# Designing a minibinder for odorant binding protein 23

The target is odorant binding protein 23 from Heliconius charithonia.

Target sequence: MRVLWCLFLVTLATVYAGNVKVEYVDIPNEYIPAIEKASSECVKKLNLEEEQITLQRFLNWELSDSPNTHKYIYCLGHDSGYFAEDGTILKDKVLAIMGKYRDRVDGVIDECNKVKYDNKHEEVYRKEVCFRDLSGLYFRL

Starting binder sequence: QHQQHEEEVQRLKEEMLERLFAALRSGAGGPERAAELYALLTQVRAAARAGDVAELERLRRELDAQ

In silico complex, binder last:
């Protein structure tokens, strides 16, 4: 266990050293209508800029680190069913859609659920960053 | 050369997805139109996975005609 933990931390420390195992994952077609609908409704009800804040820009990590980005990501994560209202990652919901990546992300979810911030919007945003960095998974439309 | 090809595929994909989602958000044409747009989106995504620039260009022409 300690050896695996040390290897895990070393891998994280080298993420931006150029040898990171990044993997792009296409979102299955059956999930896209629901996720896009949730995204569109979040933008509308939060009165955000449709041309600036989109699902595609979020998944490409092109959104700025701003309060509006945090609000959007919180709204999307909660309304899509992957985050509880208090900002907890709903592990069973996430694992249900991971397919062959289930074992890869199991421990990542537990680790990222340890991320805590006073602001729930920022906390969920930082959990998404944590998940990206620890799993190496980049989801694509 | 491979990097340039992959960038072109990604650019075409993202352009067409942006247009398709904008059309979906507008709601014009109701549920039948939405189904057509999702079918086209599925084809764009498949062509992009295959790296098929010719098919992406064909699909862009089809989208332009609508």
């Amino acid at each position: 266990m300690r050896v695996l933990w040390c290897l895990f931390l070393v891998t994280l420390a080298t993420v931006y050293a150029g040898n990171v195992k990044v993997e792009y994952v296409d979102i299955p077609n059956e999930y896209i209508p629901a996720i896009e609908k949730a995204s569109s409704e979040c933008v509308k009800k939060l009165n955000l800029e449709e041309e600036q804040i989109t699902l595609q820009r979020f998944l490409n990590w092109e959104l700025s680190d701003s309060p509006n980005t945090h609000k959007y990501i919180y709204c999307l994560g909660h309304d899509s069913g992957y985050f509880a209202e208090d900002g907890t990652i709903l592990k069973d919901k996430v694992l249900a859609i991971m397919g062959k990546y289930r074992d890869r992300v199991d421990g990542v979810i537990d680790e990222c659920n340890k991320v805590k911030y006073d602001n729930k919007h920022e906390e969920v945003y930082r959990k998404e960053v944590c998940f990206r960095d620890l799993s190496g998974l980049y989801f694509r439309l | 050369q491979h990097q340039q090809h992959e960038e072109e595929v990604q650019r075409l994909k993202e352009e067409m997805l942006e247009r398709l989602f904008a059309a979906l958000r507008s709601g014009a044409g109701g549920p039948e139109r939405a189904a057509e747009l999702y079918a086209l989106l599925t084809q764009v995504r498949a062509a992009a996975r295959a790296g098929d620039v010719a098919e992406l260009e064909r699909l862009r022409r089809e989208l332009d005609a609508q």

All structures and binding effects here are computed rather than measured, and they may be mistaken.

## The charged edges

Q: In round 1, does Arg49Lys, on the binder's helix 2, do anything to binding at all?

A: Yes, it is predicted to weaken it. Binder Arg49 rests against target Asp26, whereas the lysine variant cannot be placed reliably on the target. Both residues are positive, so arginine's longer reach or flat guanidinium group may matter beyond its charge. The starting design remains the incumbent, the best design so far.

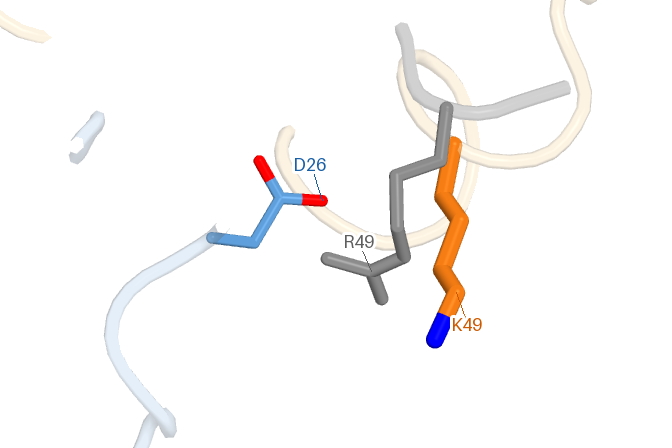
Arg49Lys is shown with target Asp26, with the old side chain in gray, the new one in orange and the target residue in blue. Only one of the repeated predictions is pictured each time, with dashes for its possible hydrogen bonds; the discussion ignores those that don't recur across predictions.

Q: For round 2, may I ask whether Ala22Arg, on helix 1, is good or bad news for binding?

A: It is predicted to be good news. Binder Ala22 has no consistent partner, while arginine reaches target Glu51 and forms a salt bridge. Binder Arg25 also switches its salt bridge from target Glu36 to Glu51.

There are apparent costs: binder Glu14 stops packing against target Gln56 and lies near target Glu62, and binder Glu18 lies near target Glu51. The two arginines sharing an acidic partner plausibly outweigh these like-charge encounters. Ala22Arg is carried forward.

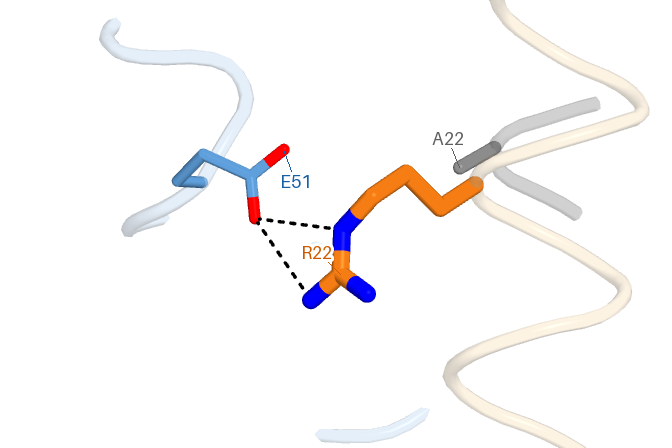
Ala22Arg is shown with target Glu51.

Q: Might round 3's variant, with Arg25Leu on helix 1 and Arg49His on helix 2, be expected to bind more poorly?

A: Yes, far poorer binding is expected. In the incumbent, Arg25 pairs with target Glu51 and Arg49 only grazes target Asp26. The variant has no dependable bound arrangement. Leucine cannot form a salt bridge and histidine is mostly neutral, so lost positive charge is a possible cause, but we cannot divide the blame. Both mutations are dropped.

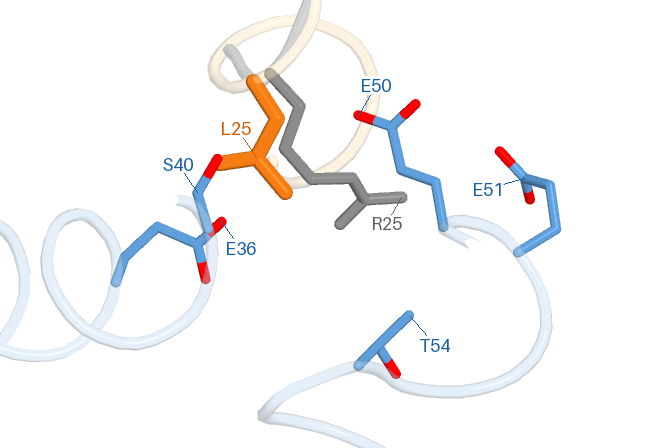
Arg25Leu is overlaid on the earlier design's pose, with target Glu36, Ser40, Glu50, Glu51 and Thr54.

## The nonpolar centre and its rim

Q: For round 4, imagine a binder that differs from the incumbent only by Leu41Tyr, on helix 2. How would its affinity compare?

A: Its predicted affinity is much lower. Binder Leu41 nestles against target Ile32, a meeting of two aliphatic side chains. With tyrosine, no convincing complex emerges, perhaps because the larger ring and its polar hydroxyl fit this spot poorly. Leu41 stays.

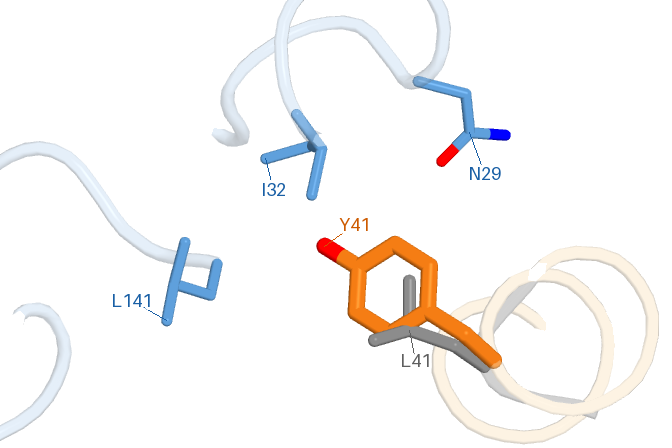
Leu41Tyr is shown with target Asn29, Ile32 and Leu141.

Q: In round 5, does Lys13Gln, on helix 1, weaken the interaction?

A: Yes, it greatly weakens the modelled interaction. Binder Lys13 sits near target Arg140, so removing its positive charge might seem helpful, yet the variant's position on the target becomes uncertain. That contact does not explain the result, and it warns us against judging a residue by one neighbouring charge. Lys13 stays.

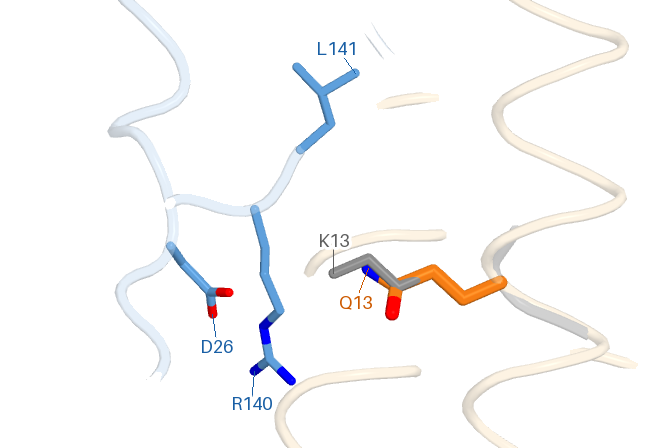
Lys13Gln is overlaid on the earlier design's pose, with target Asp26, Arg140 and Leu141.

Q: Would weaker binding be expected from round 6's pair on helix 1, Phe21Tyr and Arg25Leu?

A: Yes, much weaker binding is predicted. Binder Phe21 lies against target Ile32, Glu36 and Leu141, while Arg25 pairs with target Glu51. The variant finds no trustworthy placement. Tyrosine may push a hydroxyl into a largely nonpolar contact, and leucine gives up the salt bridge. Arg25Leu has now appeared in two large losses, which makes it a suspect, although neither round isolates it. The incumbent stands.

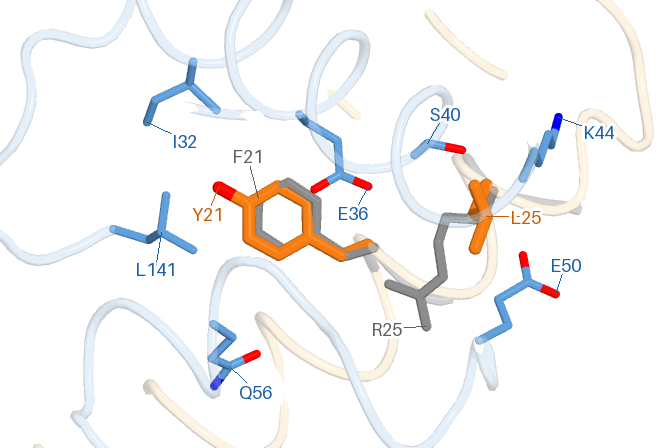
Phe21Tyr and Arg25Leu are overlaid on the earlier design's pose, with target residues including Ile32, Glu36, Ser40 and Leu141.

Q: In round 7, does Thr42Gln, on helix 2, do anything to binding at all?

A: Yes, it is predicted to weaken it sharply. Binder Thr42 only brushes target Asn29 in the incumbent, but with glutamine the binding mode is unresolved. So light a contact seems little to lose, which suggests that the longer side chain itself is hard to accommodate. The mutation is discarded.

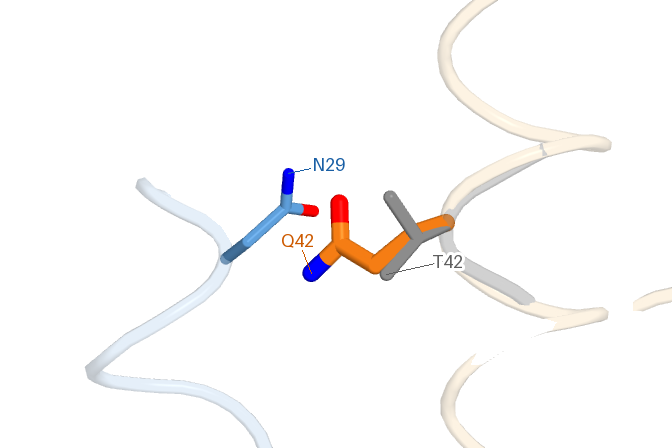
Thr42Gln is overlaid on the earlier design's pose, with target Asn29.

Q: For round 8, may I ask whether Met16Leu and Glu18Thr, together on helix 1, are good or bad news?

A: They are good news for predicted binding. Neither methionine nor leucine at binder position 16 makes a lasting target contact. Binder Glu18 has a backbone hydrogen bond with target Gln56 but sits near the like-charged target Glu51. Threonine keeps that bond, adds another to Gln56 and removes the charge. Binder Glu14 also gains a hydrogen bond to Gln56 and is no longer close to target Glu62.

The contacts point toward Glu18Thr, through less repulsion and better hydrogen bonding, but Met16Leu could contribute through the binder's own fold. Both join the incumbent.

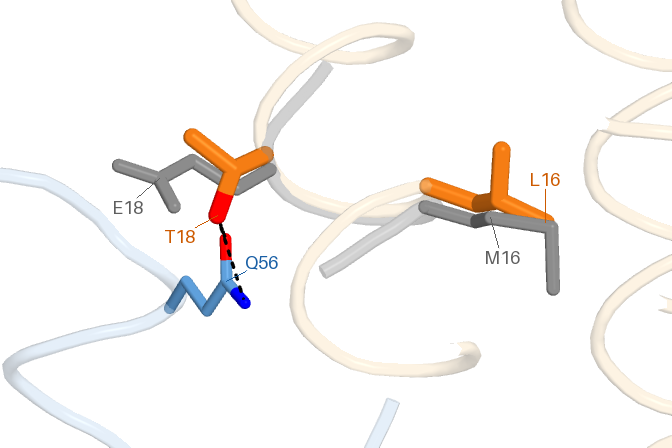
Glu18Thr and Met16Leu are shown with target Gln56.

## Around target Ile32 and Leu141

Q: Might round 9's variant, Arg45Met on helix 2, be expected to bind more poorly?

A: Yes, far poorer binding is expected. Binder Arg45 hydrogen-bonds to target Asn29 and to the backbone of target Ile27 and Leu141, while packing against target Ile32 and Leu141. The methionine variant has no well-defined place on the target. Methionine can offer nonpolar packing but cannot donate those hydrogen bonds, which probably accounts for the loss. Arg45 stays.

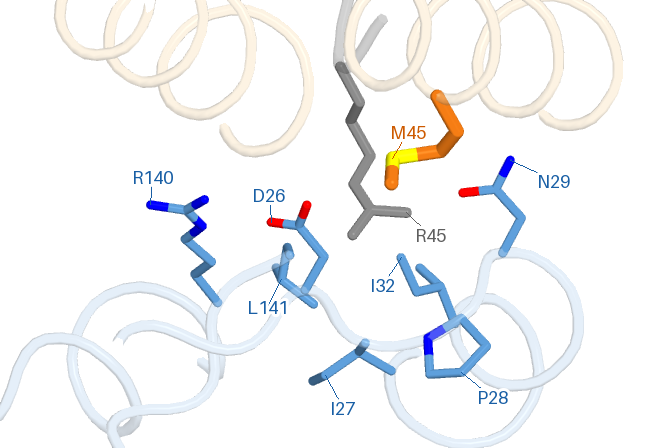
Arg45Met is shown with target residues including Ile27, Asn29, Ile32, Arg140 and Leu141.

Q: For round 10, imagine the incumbent changed only by Leu41Asn. How would its affinity compare?

A: Its computed affinity is far lower. Binder Leu41 meets target Ile32, whereas the asparagine variant yields no reliable complex. Asparagine branches much as leucine does, but its amide is polar and would likely shed water here without finding a hydrogen-bond partner. The incumbent is unchanged.

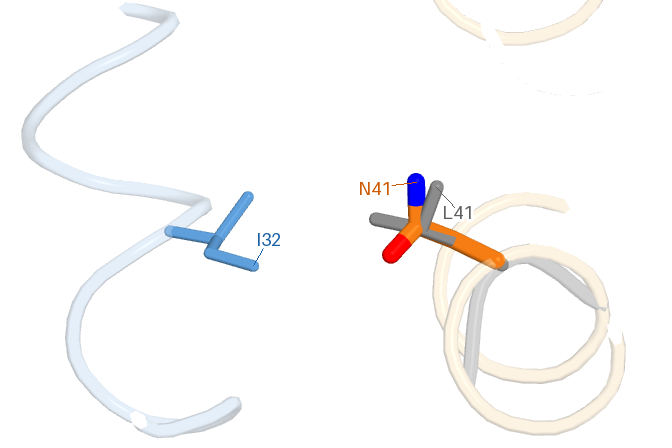
Leu41Asn is overlaid on the earlier design's pose, with target Ile32.

Q: In round 11, does Leu17Met on helix 1, combined with Leu41Ala on helix 2, weaken the interaction?

A: Yes, the predicted interaction is much weaker. Binder Leu17 leans on target Leu141, and Leu41 on target Ile32; the variant's placement is too uncertain to give new contacts. Alanine may leave a gap, and flexible methionine may pack less snugly, but their effects cannot be separated. Both leucines stay.

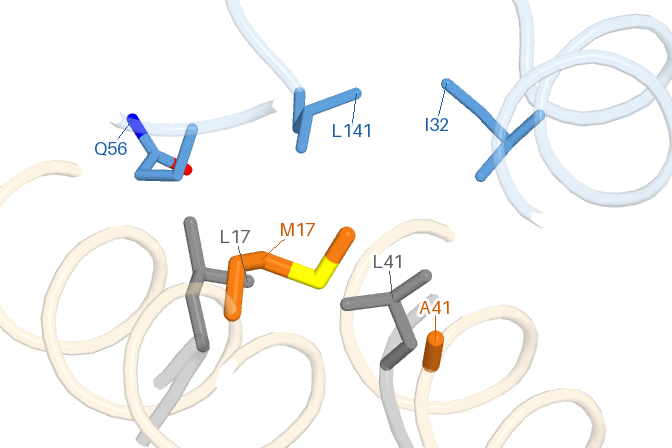
Leu17Met and Leu41Ala are shown with target Ile32, Gln56 and Leu141.

Q: Would round 12's Leu41Gln variant be expected to bind less well than the incumbent?

A: Yes, much weaker binding is predicted. Leucine's packing against target Ile32 gives way to a complex with no settled geometry. Tyrosine, asparagine and glutamine have each lost heavily alone, as has alanine in a pair. We can infer that binder position 41 favors a nonpolar side chain of about leucine's size, and Leu41 is retained.

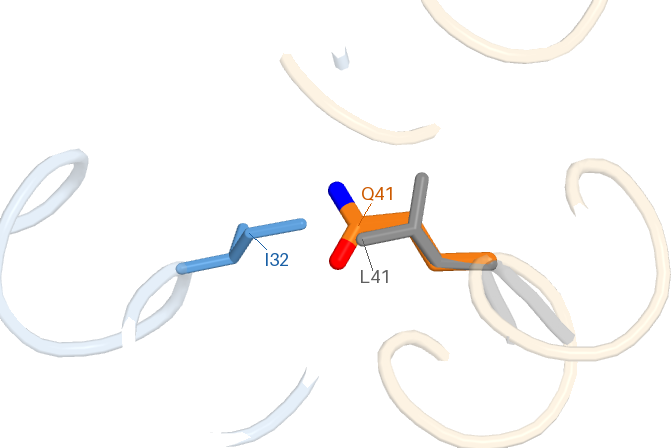
Leu41Gln is overlaid on the earlier design's pose, with target Ile32.

## Target Asn29, Pro33 and beyond

Q: In round 13, does Thr42Ala, on helix 2, do anything to binding at all?

A: Yes, it is predicted to strengthen it. In this incumbent Thr42 packs against target Asn29, while alanine only skims it, so added contact does not explain the gain. Alanine favors a helix more than the beta-branched threonine does, and it takes less room. A preference for small size would also fit the loss with glutamine in round 7. Thr42Ala is carried forward.

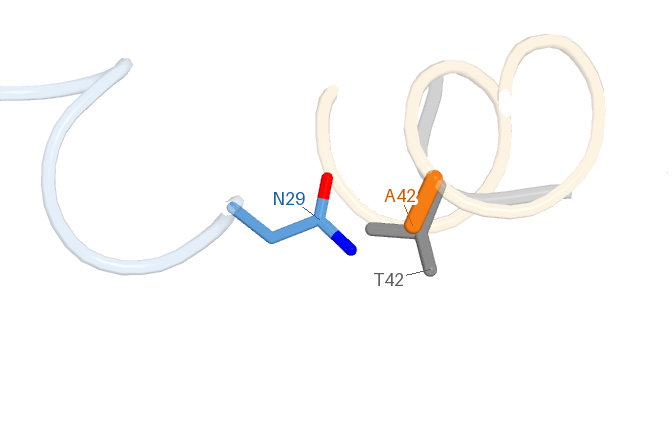
Thr42Ala is shown with target Asn29.

Q: For round 14, may I ask whether Tyr38Arg, on helix 2, is good or bad news?

A: It is very bad news for predicted binding. Both side chains lie against target Pro33, but contacts change across helix 1. Binder Arg22 loses its salt bridge to target Glu51, and Thr18 loses its backbone hydrogen bond with target Gln56. Binder Lys13 is no longer near target Arg140, and Arg25 gains a salt bridge to target Glu36.

Aromatic rings stack well on proline, so tyrosine may seat the whole binder in a way that flexible arginine cannot. Tyr38 stays.

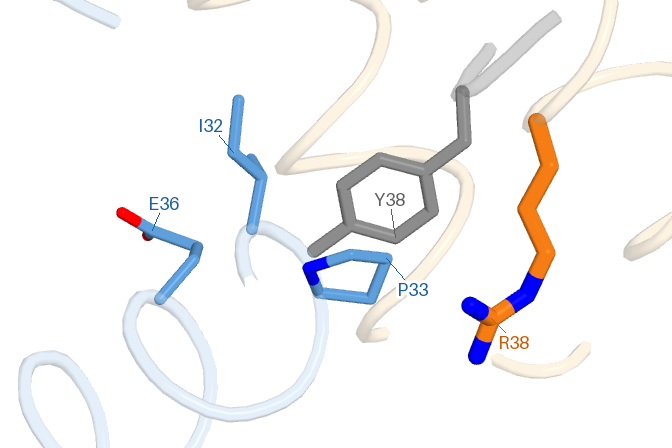
Tyr38Arg is shown with target Ile32, Pro33 and Glu36.

Q: Might round 15's variant, Arg45Tyr on helix 2, be expected to bind more poorly?

A: Yes, much poorer binding is expected. Binder Arg45 now hydrogen-bonds to target Asn29 and to the backbone of target Ile27 and Arg140, and still lies against target Ile32 and Leu141. No credible docking emerges with tyrosine. As with methionine, the likely problem is that the replacement cannot reproduce the guanidinium group's spread of hydrogen bonds. The incumbent stands.

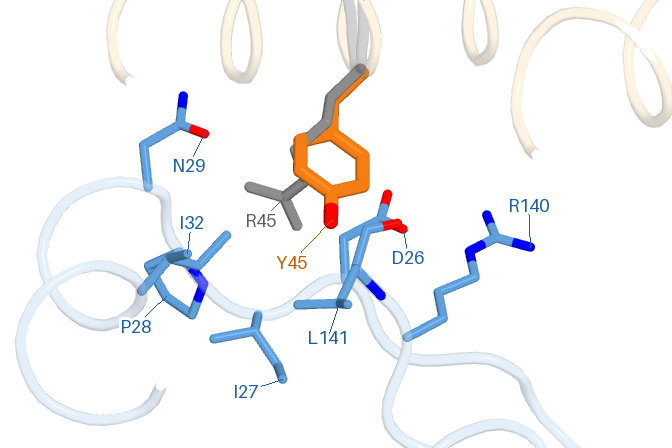
Arg45Tyr is overlaid on the earlier design's pose, with target residues including Ile27, Asn29, Ile32, Arg140 and Leu141.

Q: For round 16, imagine the incumbent changed only by His2Asp, on helix 1. How would its affinity compare?

A: Its predicted affinity is roughly unchanged. Neither residue makes a steady target contact from this position near the binder's N-terminus, which presumably is why the added negative charge matters little. The incumbent keeps His2.

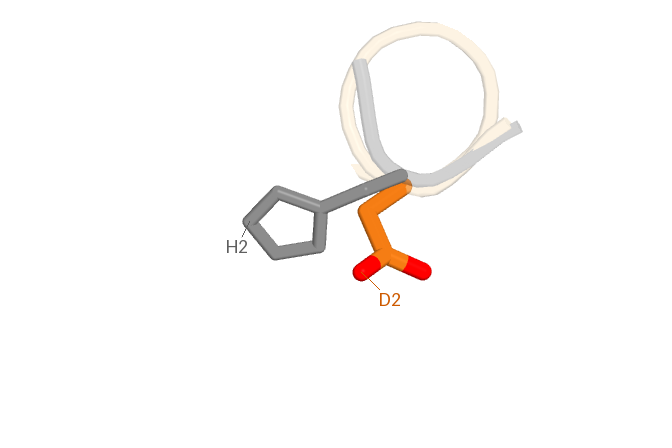
His2Asp is shown with no target residue near enough to draw.

## The whole interface

The best design carries Met16Leu, Glu18Thr, Ala22Arg and Thr42Ala. It is predicted to bind far better than the starting design, and its interface is modelled with confidence.

Final binder sequence: QHQQHEEEVQRLKEELLTRLFRALRSGAGGPERAAELYALLAQVRAAARAGDVAELERLRRELDAQ

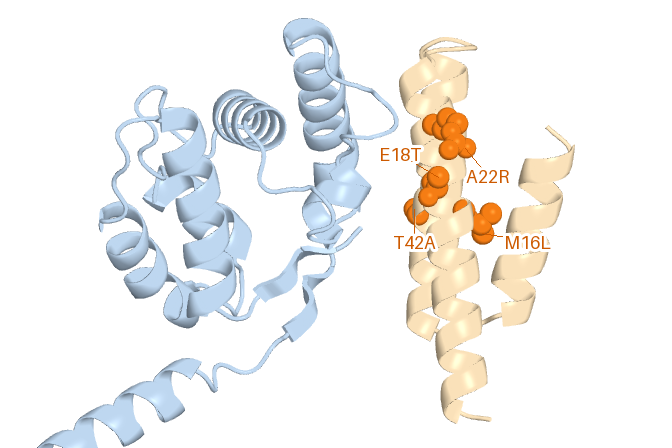
The final complex shows the target in pale blue and the binder in pale orange, with side chains that differ from the start as orange spheres.

What does this target want from a binder? At the centre, the predictions favor nonpolar packing against target Ile32 and Leu141, supplied by binder Leu17, Phe21 and Leu41. The case for a medium-sized aliphatic residue at position 41 is strongest, since the other two change only in pairs. Beside them, the predictions favor arginine at binder position 45 to bond with the target backbone and Asn29, an aromatic ring at 38 against target Pro33, and a small residue at 42.

Around the rim, they favor binder arginines at 22 and 25 facing target Glu51, and arginine over lysine at 49 beside target Asp26. Binder Glu14 hydrogen-bonds to target Gln56 and Asn60, and a neutral hydrogen-bonding residue at 18 appears to suit Gln56. Binder Lys13 is also worth keeping: despite the nearby target Arg140, it hydrogen-bonds to the backbone of target Leu141 in the final model.

The predictions argue against polar or bulky residues at binder position 41, a long side chain at 42, and giving up Arg45 or Tyr38. More tentatively, they discourage removing positive charge or placing negative charge opposite target Glu51.